Engineer: The target is a bacterial Macro domain-containing protein: MERHTKIFVFGSNLAGRHGKGAALFARQYHGAINGKGEGFQGASYAIPTKNQKLESLPLEQIKEAANRFKAFAATHPEMLFQVTPIGCGLAGYVPVEIAPMFEGCPDNCELPDEFRKVLERQAFF

The starting nanobody, numbered sequentially, is: EVQLVESGGGLVQPGGSLRLSCAASDYTSSISGMGWYRQAPGKGREFVAAILSDGSTYYADSVKGRFTISRDNSKNTVYLQMNSLRAEDTAVYYCAATTGRNRSKLYWGQGTQVTVSS

Modelled complex:
């Protein structure tokens, strides 16, 4: 089967309050589930970047969630994961801080341009 | 998975020119950055030139003004025009590339020998 199921990968909060930005878009258009702060949901996948109080998570916790995402993506080659620049909005992180967490991600992950530029440059330099 | 095949190496006199080519195949996603490294006997592999996905080019100081990198995106092929060759350019030249989805990994070719001798 040449067809891939497209999965919208977005930054979330641990409470699963999908009320703004990419999380709201995921709830409205990709089946994200209110109350579910992490993981596969509908045609989407949530990577938490904020806690239940909507404060930014430490980078180490975001990295742990990104690693769980990469493990999930590796076991679902029939899916195409379209990753957004998670953590780089109001959470206050920049691509150079987040993109390395996606180093070595499976080939069925499409990273945003901002992350791809960081990783490409790091690979050569 | 990604396969890179270099060609164009050989023996050349000092002051001469060579043009290296590297074609990418067997990839499941687009090729993004491409470049060249070299390794002389008894030395580590060193950066020579790169052309990144946005078209920007980079050169090691030792080759600036003498070498030119270019690419044909329709063929996923990168070229290295080497002019004014010197004995110290003698090395195995390796093609390197990143893919569009996983740009953190360099894929390597098997190398092509360039020998500059009088």
């Amino acid at each position: 089967m040449e067809r891939h199921t497209k999965i919208f990968v977005f930054g979330s909060n641990l409470a699963g309050r999908h009320g703004k930005g990419a999380a709201l878009f995921a709830r409205q258009y990709h089946g994200a589930i209110n109350g579910k702060g992490e993981g596969f949901q509908g045609a989407s996948y949530a990577i938490p970047t904020k806690n239940q109080k909507l404060e930014s998570l430490p980078l180490e916790q975001i990295k742990e969630a990104a690693n769980r995402f990469k493990a999930f993506a590796a076991t679902h080659p029939e899916m195409l994961f379209q990753v957004t620049p998670i953590g780089c909005g109001l959470a206050g992180y920049v691509p150079v801080e987040i993109a390395p967490m996606f180093e070595g991600c499976p080939d069925n992950c499409e990273l945003p341009d901002e992350f791809r530029k960081v990783l490409e440059r790091q690979a050569f330099f | 998975e990604v396969q890179l095949v270099e060609s164009g190496g050989g023996l050349v006199q000092p002051g001469g020119s060579l043009r290296l080519s590297c074609a990418a195949s067997d990839y499941t996603s687009s090729i993004s950055g491409m470049g060249w490294y070299r390794q002389a006997p008894g030395k580590g592999r060193e950066f020579v030139a790169a052309i990144l996905s946005d078209g920007s080019t980079y050169y090691a100081d030792s080759v600036k003004g003498r070498f030119t990198i270019s690419r044909d995106n329709s063929k996923n092929t990168v070229y290295l025009q080497m002019n004014s060759l010197r004995a110290e350019d003698t090395a195995v030249y390796y093609c390197a590339a990143t893919t569009g989805r996983n740009r953190s990994k360099l894929y390597w070719g098997q190398g092509t020998q360039v020998t500059v001798s009088s």

Analyst: All structures and effects on binding here are computational judgments from a model, not measurements.

Engineer: The first trial makes S104V and K105M in CDR3. Binder Ser104 touches target Glu103 and Leu119 and hydrogen-bonds to Gly104's backbone, while Lys105 grazes target Ala123. How does recognition change?

Analyst: Predicted recognition is about the same, so neither mutation is kept. Valine loses the hydrogen bond but rests against target Leu119 and Ala123, perhaps an even trade. Methionine finds no lasting contact.

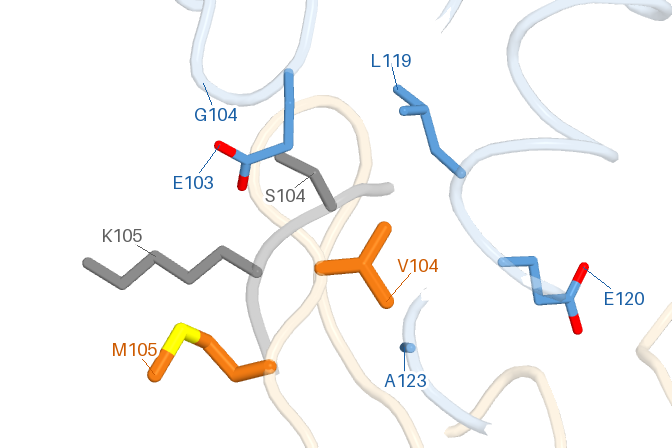
S104V and K105M near target Glu103, Leu119 and Ala123, with old side chains gray, new ones orange and target residues blue. These views use one predicted model apiece and draw its polar contacts as dashes; a bond that most other predictions lack is treated as absent in the text.

Engineer: Next come G33D and R103F. In CDR1, Gly33's backbone hydrogen-bonds to target Glu120. Binder Arg103 salt-bridges that glutamate and lies against target Arg116 and Leu119. Is the binder less effective?

Analyst: Yes, far less in the prediction, with no reliable placement on the target. Aspartate may crowd and repel Glu120, though the two mutations cannot be separated.

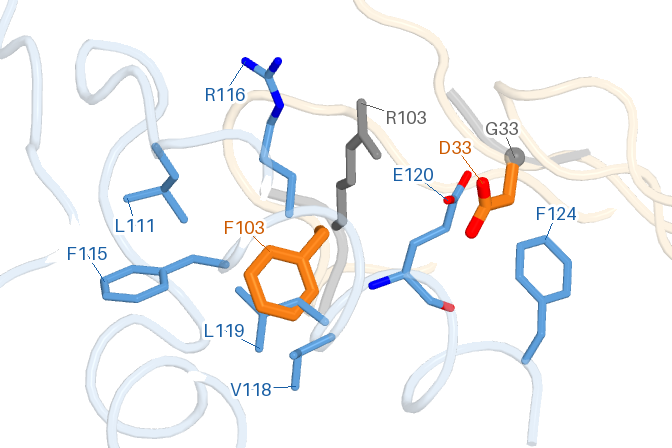
G33D and R103F overlaid on the earlier pose, near target Arg116, Leu119 and Glu120.

Engineer: G33V comes with Y58I in CDR2, where tyrosine hydrogen-bonds to target Arg121 and touches Phe125. What's the effect on binding?

Analyst: Strongly negative, as modelled, and the binder's position becomes uncertain. Valine may be too bulky beside Glu120, and isoleucine cannot supply tyrosine's hydrogen bond.

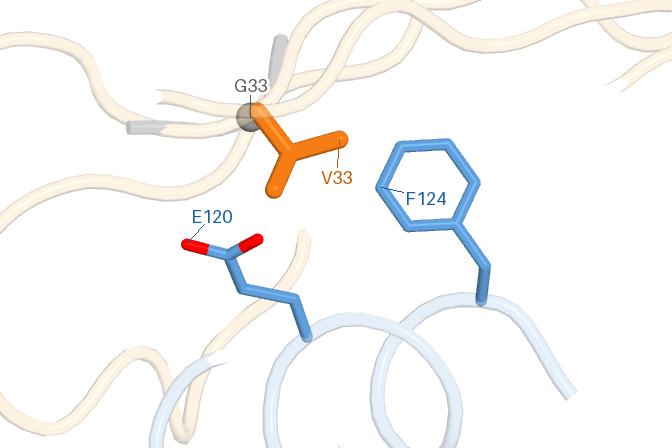
G33V beside target Glu120 and Phe124.

Engineer: How do G33T and T98E alter recognition? CDR3's Thr98 sits against target Phe124.

Analyst: Predicted recognition worsens greatly, without a dependable complex. Glutamate brings charge to a hydrophobic ring, but all three failing pairs also enlarge binder position 33, suggesting limited room there.

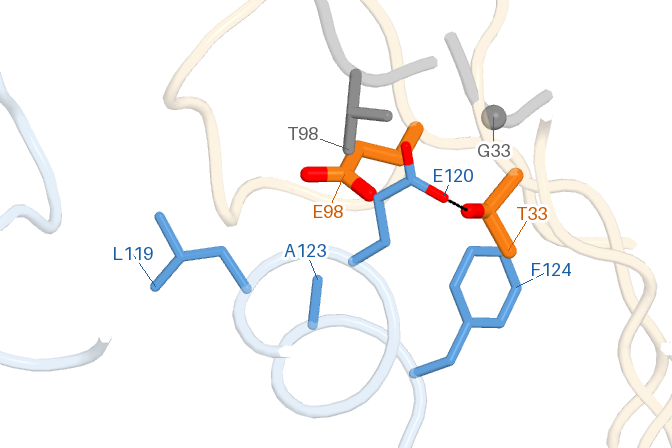
G33T and T98E near target Glu120, Ala123 and Phe124.

Engineer: T28S changes a CDR1 residue that brushes target Asp107, and R103G removes the arginine bridging to Glu120. Is the binder less effective?

Analyst: No, it is predicted to be about equally effective, and the starting design stays. Serine still brushes Asp107, while glycine only skims target Leu119, Glu120 and Ala123. Losing repulsion from target Arg116 may offset losing the salt bridge.

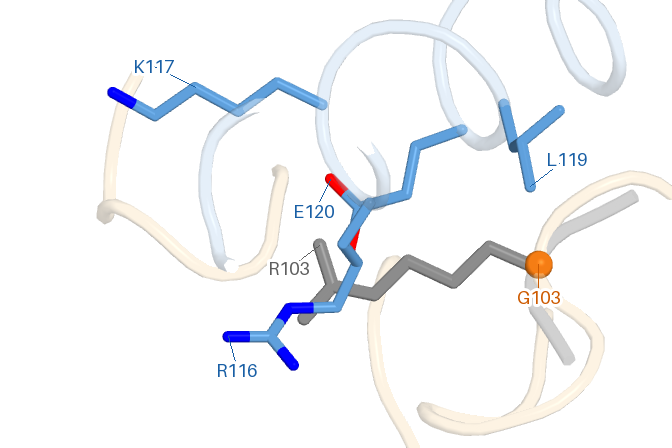
R103G near target Arg116, Leu119 and Glu120.

Engineer: What's the effect of L52F and N102F? CDR2's Leu52 contacts target Glu120 and Phe124, and CDR3's Asn102 lightly touches target Gly104, Cys105 and Asp107.

Analyst: Positive, by prediction, and both enter the best design so far. Binder Phe52 additionally reaches target Arg121 and Phe125, Phe102 lies against target Glu103 and Gly104, and binder Asp54 gains a salt bridge to Arg121. The rings probably cover more of the helix and loop, though neither earns sole credit.

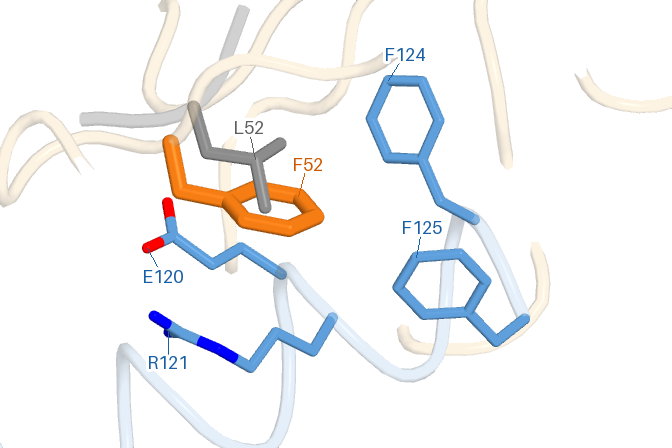
L52F among target Glu120, Arg121, Phe124 and Phe125.

Engineer: Now G33A and F52Y. Gly33 at this point only grazes target Glu120 and Phe124, while Phe52 contacts both, plus Arg121 and Phe125. How does recognition change?

Analyst: Predicted recognition improves, and both are carried forward. Alanine nestles against Glu120 and Phe124, so a methyl group apparently fits where larger groups may not. Tyrosine keeps Glu120 and Arg121 but loses both target phenylalanines, and binder Ser29 gains a hydrogen bond to target Asp107. Alanine is a plausible source of the gain, but is not tested alone.

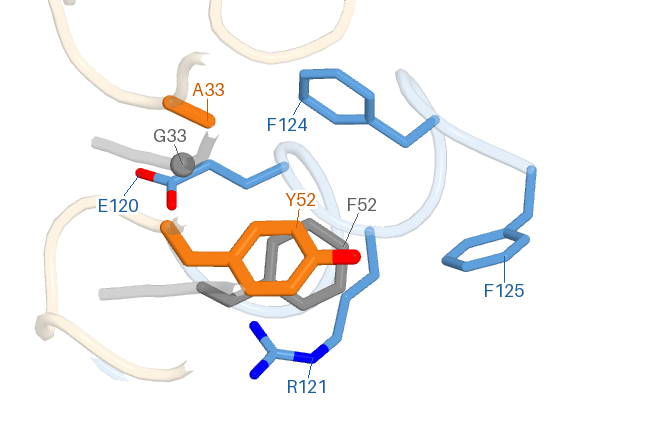
G33A and F52Y near target Glu120, Arg121, Phe124 and Phe125.

Engineer: Do G35N and K105R make the binder less effective? CDR1's Gly35 is just within reach of target Phe124, and Lys105 skims target Glu103 and Ala123.

Analyst: Yes, much less, according to the model, which cannot settle on a bound position. Such faint contacts explain little, though asparagine might crowd the space for Phe124.

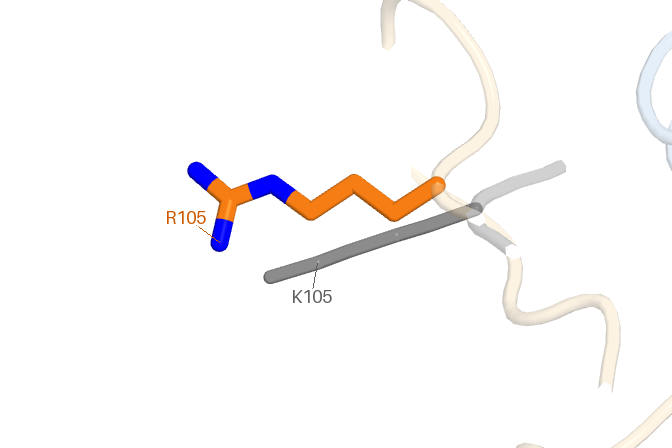
K105R overlaid on the earlier pose, with no target residue close enough to draw.

Engineer: What about S104W and L106M? Binder Ser104 now hydrogen-bonds to target Glu103 and touches Leu119, and CDR3's Leu106 rests on target Ala123 and Phe124.

Analyst: The computed effect is strongly negative, with no trustworthy docking. Valine was tolerated at binder position 104 earlier, so tryptophan may simply be too large. Methionine could also fit less snugly than leucine.

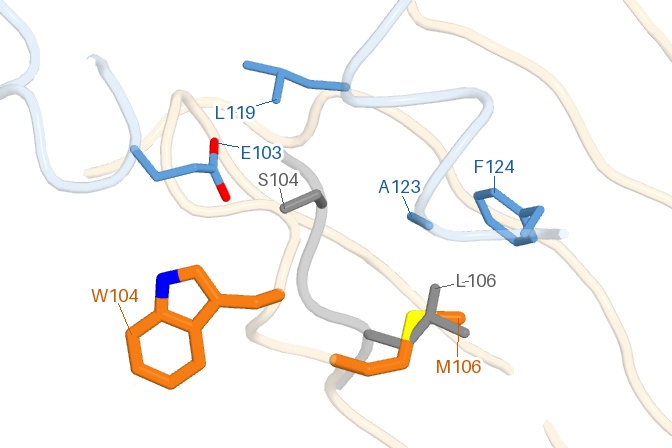
S104W and L106M overlaid on the earlier pose, near target Glu103, Leu119, Ala123 and Phe124.

Engineer: How do R101V and R103Y alter recognition? CDR3's Arg101 hydrogen-bonds to target Gly104's backbone. Arg103 still contacts target Arg116, Leu119 and Glu120, and its backbone bonds to target Glu103.

Analyst: Predicted recognition worsens sharply. Both replacements keep their backbone bonds, and tyrosine reaches target Leu111, but the Glu120 salt bridge and one bond to Gly104 disappear. Binder Ser29, Phe102 and Ser104 also lose contacts. Since glycine was tolerated at 103 earlier, disturbed loop packing may matter more than the bridge alone.

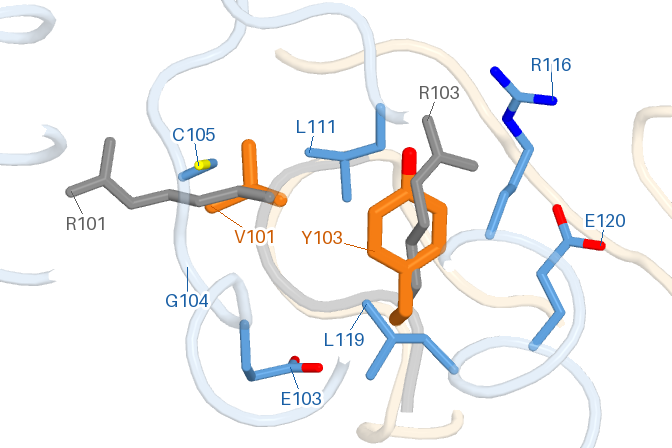
R101V and R103Y near target Gly104, Leu111, Arg116 and Glu120.

Engineer: Take T28G and Y52W. Thr28 brushes target Asp107, and Tyr52 lies against target Glu120 and Arg121. Is the binder less effective?

Analyst: Yes, it is predicted to be less effective. Tryptophan adds target Phe124 and Phe125, but binder Ala33 loses Phe124, Ser29 loses its bond to Asp107, and Gly28 has no stable contact. The larger ring may displace its neighbours, or glycine may loosen CDR1.

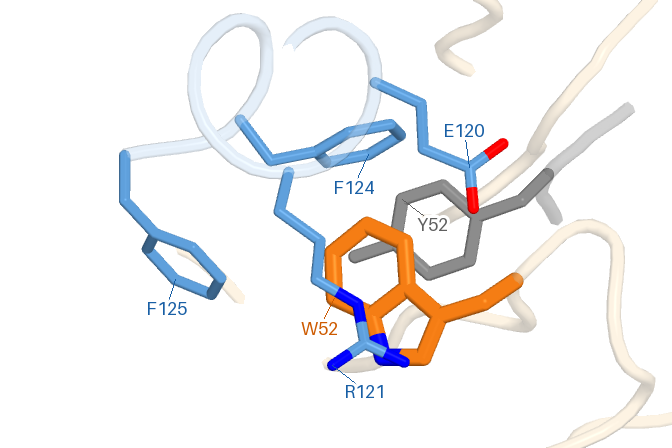
Y52W among target Glu120, Arg121, Phe124 and Phe125.

Engineer: What's the effect of S56Q and R103V? CDR2's Ser56 hydrogen-bonds to target Arg121, and Arg103 has its bridge to Glu120.

Analyst: Strongly negative, in the prediction. Glutamine makes no lasting contact, and valine touches target Arg116, Leu119 and Glu120 without pairing charges. Binder Ser29 and Phe102 again lose contacts, so the cost may be spread across several loops.

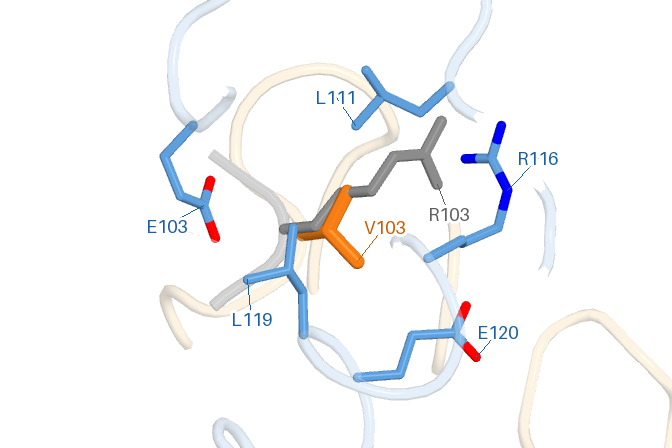
R103V near target Arg116, Leu119 and Glu120.

Engineer: How do S32L and L106I change recognition? CDR1's Ser32 grazes target Glu120, and Leu106 sits against Ala123 and Phe124.

Analyst: Modelled recognition is far worse, leaving the binding mode unresolved. Leucine may crowd the glutamate. Both pairs that replace binder Leu106 also fare badly, hinting that its shape matters.

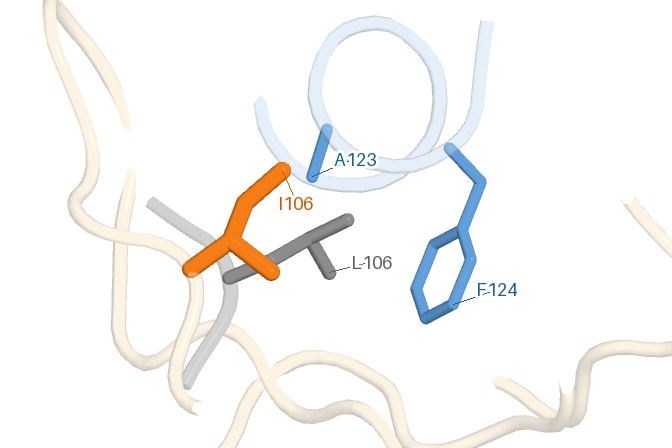
L106I overlaid on the earlier pose, beside target Ala123 and Phe124.

Engineer: Do D54I and A96V reduce effectiveness? CDR2's Asp54 now lightly touches target Lys117 and Arg121, and Ala96, at CDR3's base, grazes target Phe124.

Analyst: Yes, greatly, as predicted, and no convincing complex emerges. Isoleucine removes a negative charge near two positive residues, while valine may intrude on Phe124. Either could be responsible.

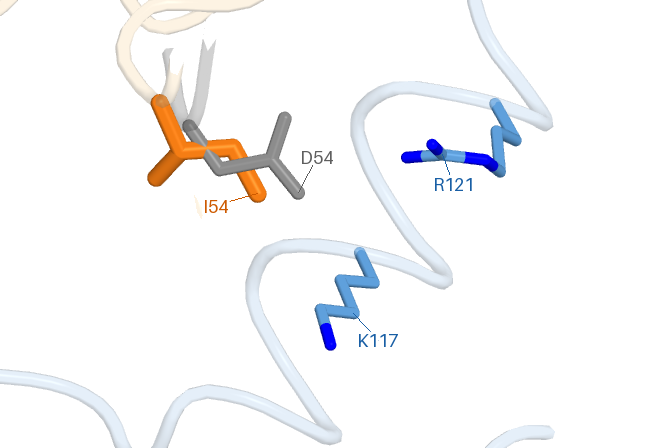
D54I overlaid on the earlier pose, near target Lys117 and Arg121.

Engineer: What's the effect of Y52F and G100E? Tyr52 contacts target Glu120 and Arg121, while CDR3's Gly100 has no steady contact.

Analyst: Positive, by prediction, and both are kept. Phenylalanine regains target Phe124 and Phe125 and adds Lys117. That lysine also forms a salt bridge with binder Asp54 and hydrogen bonds with Ser56 and Tyr58. Dropping the hydroxyl probably seats the ring better. Glu100 makes no lasting target contact, though an indirect contribution remains possible.

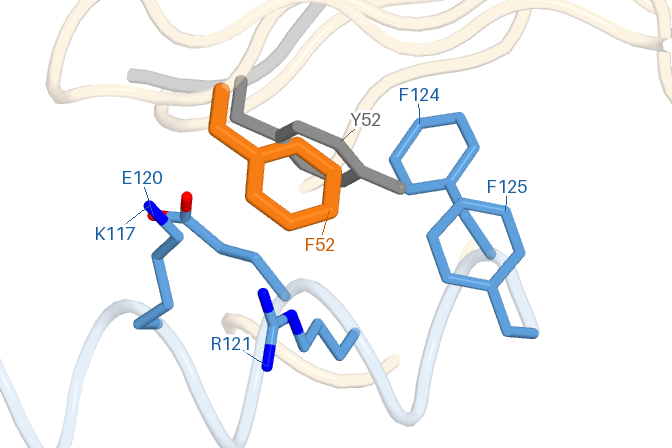
Y52F among target Lys117, Glu120, Arg121, Phe124 and Phe125.

Engineer: Which design is best overall?

Analyst: The one carrying G33A, L52F, G100E and N102F, with a confidently modelled interface and far better predicted binding than the start: EVQLVESGGGLVQPGGSLRLSCAASDYTSSISAMGWYRQAPGKGREFVAAIFSDGSTYYADSVKGRFTISRDNSKNTVYLQMNSLRAEDTAVYYCAATTERFRSKLYWGQGTQVTVSS

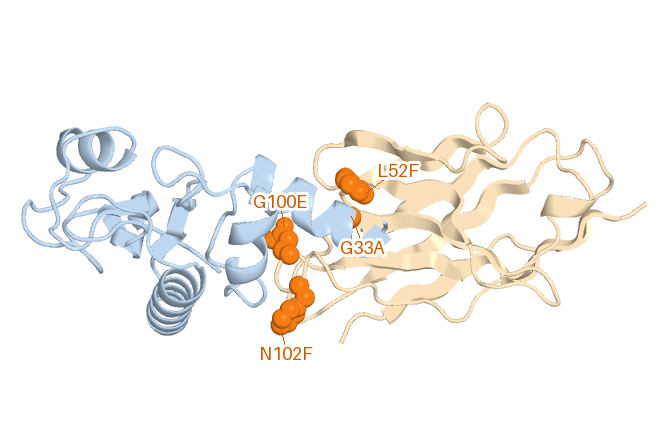
The final complex, target pale blue and binder pale orange, with side chains that differ from the start as orange spheres.

Engineer: What does this target want from a binder?

Analyst: The predictions favor a close hydrophobic fit around target Phe124 and Phe125, supplied by binder Ala33, Ala50, Phe52 and Leu106, with framework Tyr37 and Phe47. They favor polar partners along the same helix: binder Ser32, Ser53 and Arg103 for target Glu120, and Asp54, Ser56 and Tyr58 for target Lys117. The target's Glu103 and Gly104 loop suits hydrogen bonds from binder Arg101, Arg103 and Ser104, with Phe102's ring alongside.

They argue against anything larger than alanine at binder position 33, tryptophan at 52 or 104, hydrophobic replacements for Arg103, and changes to Leu106. Added bulk at 32, 35 or 96 also looks risky. Because every mutation comes paired, these single-position preferences remain inferences.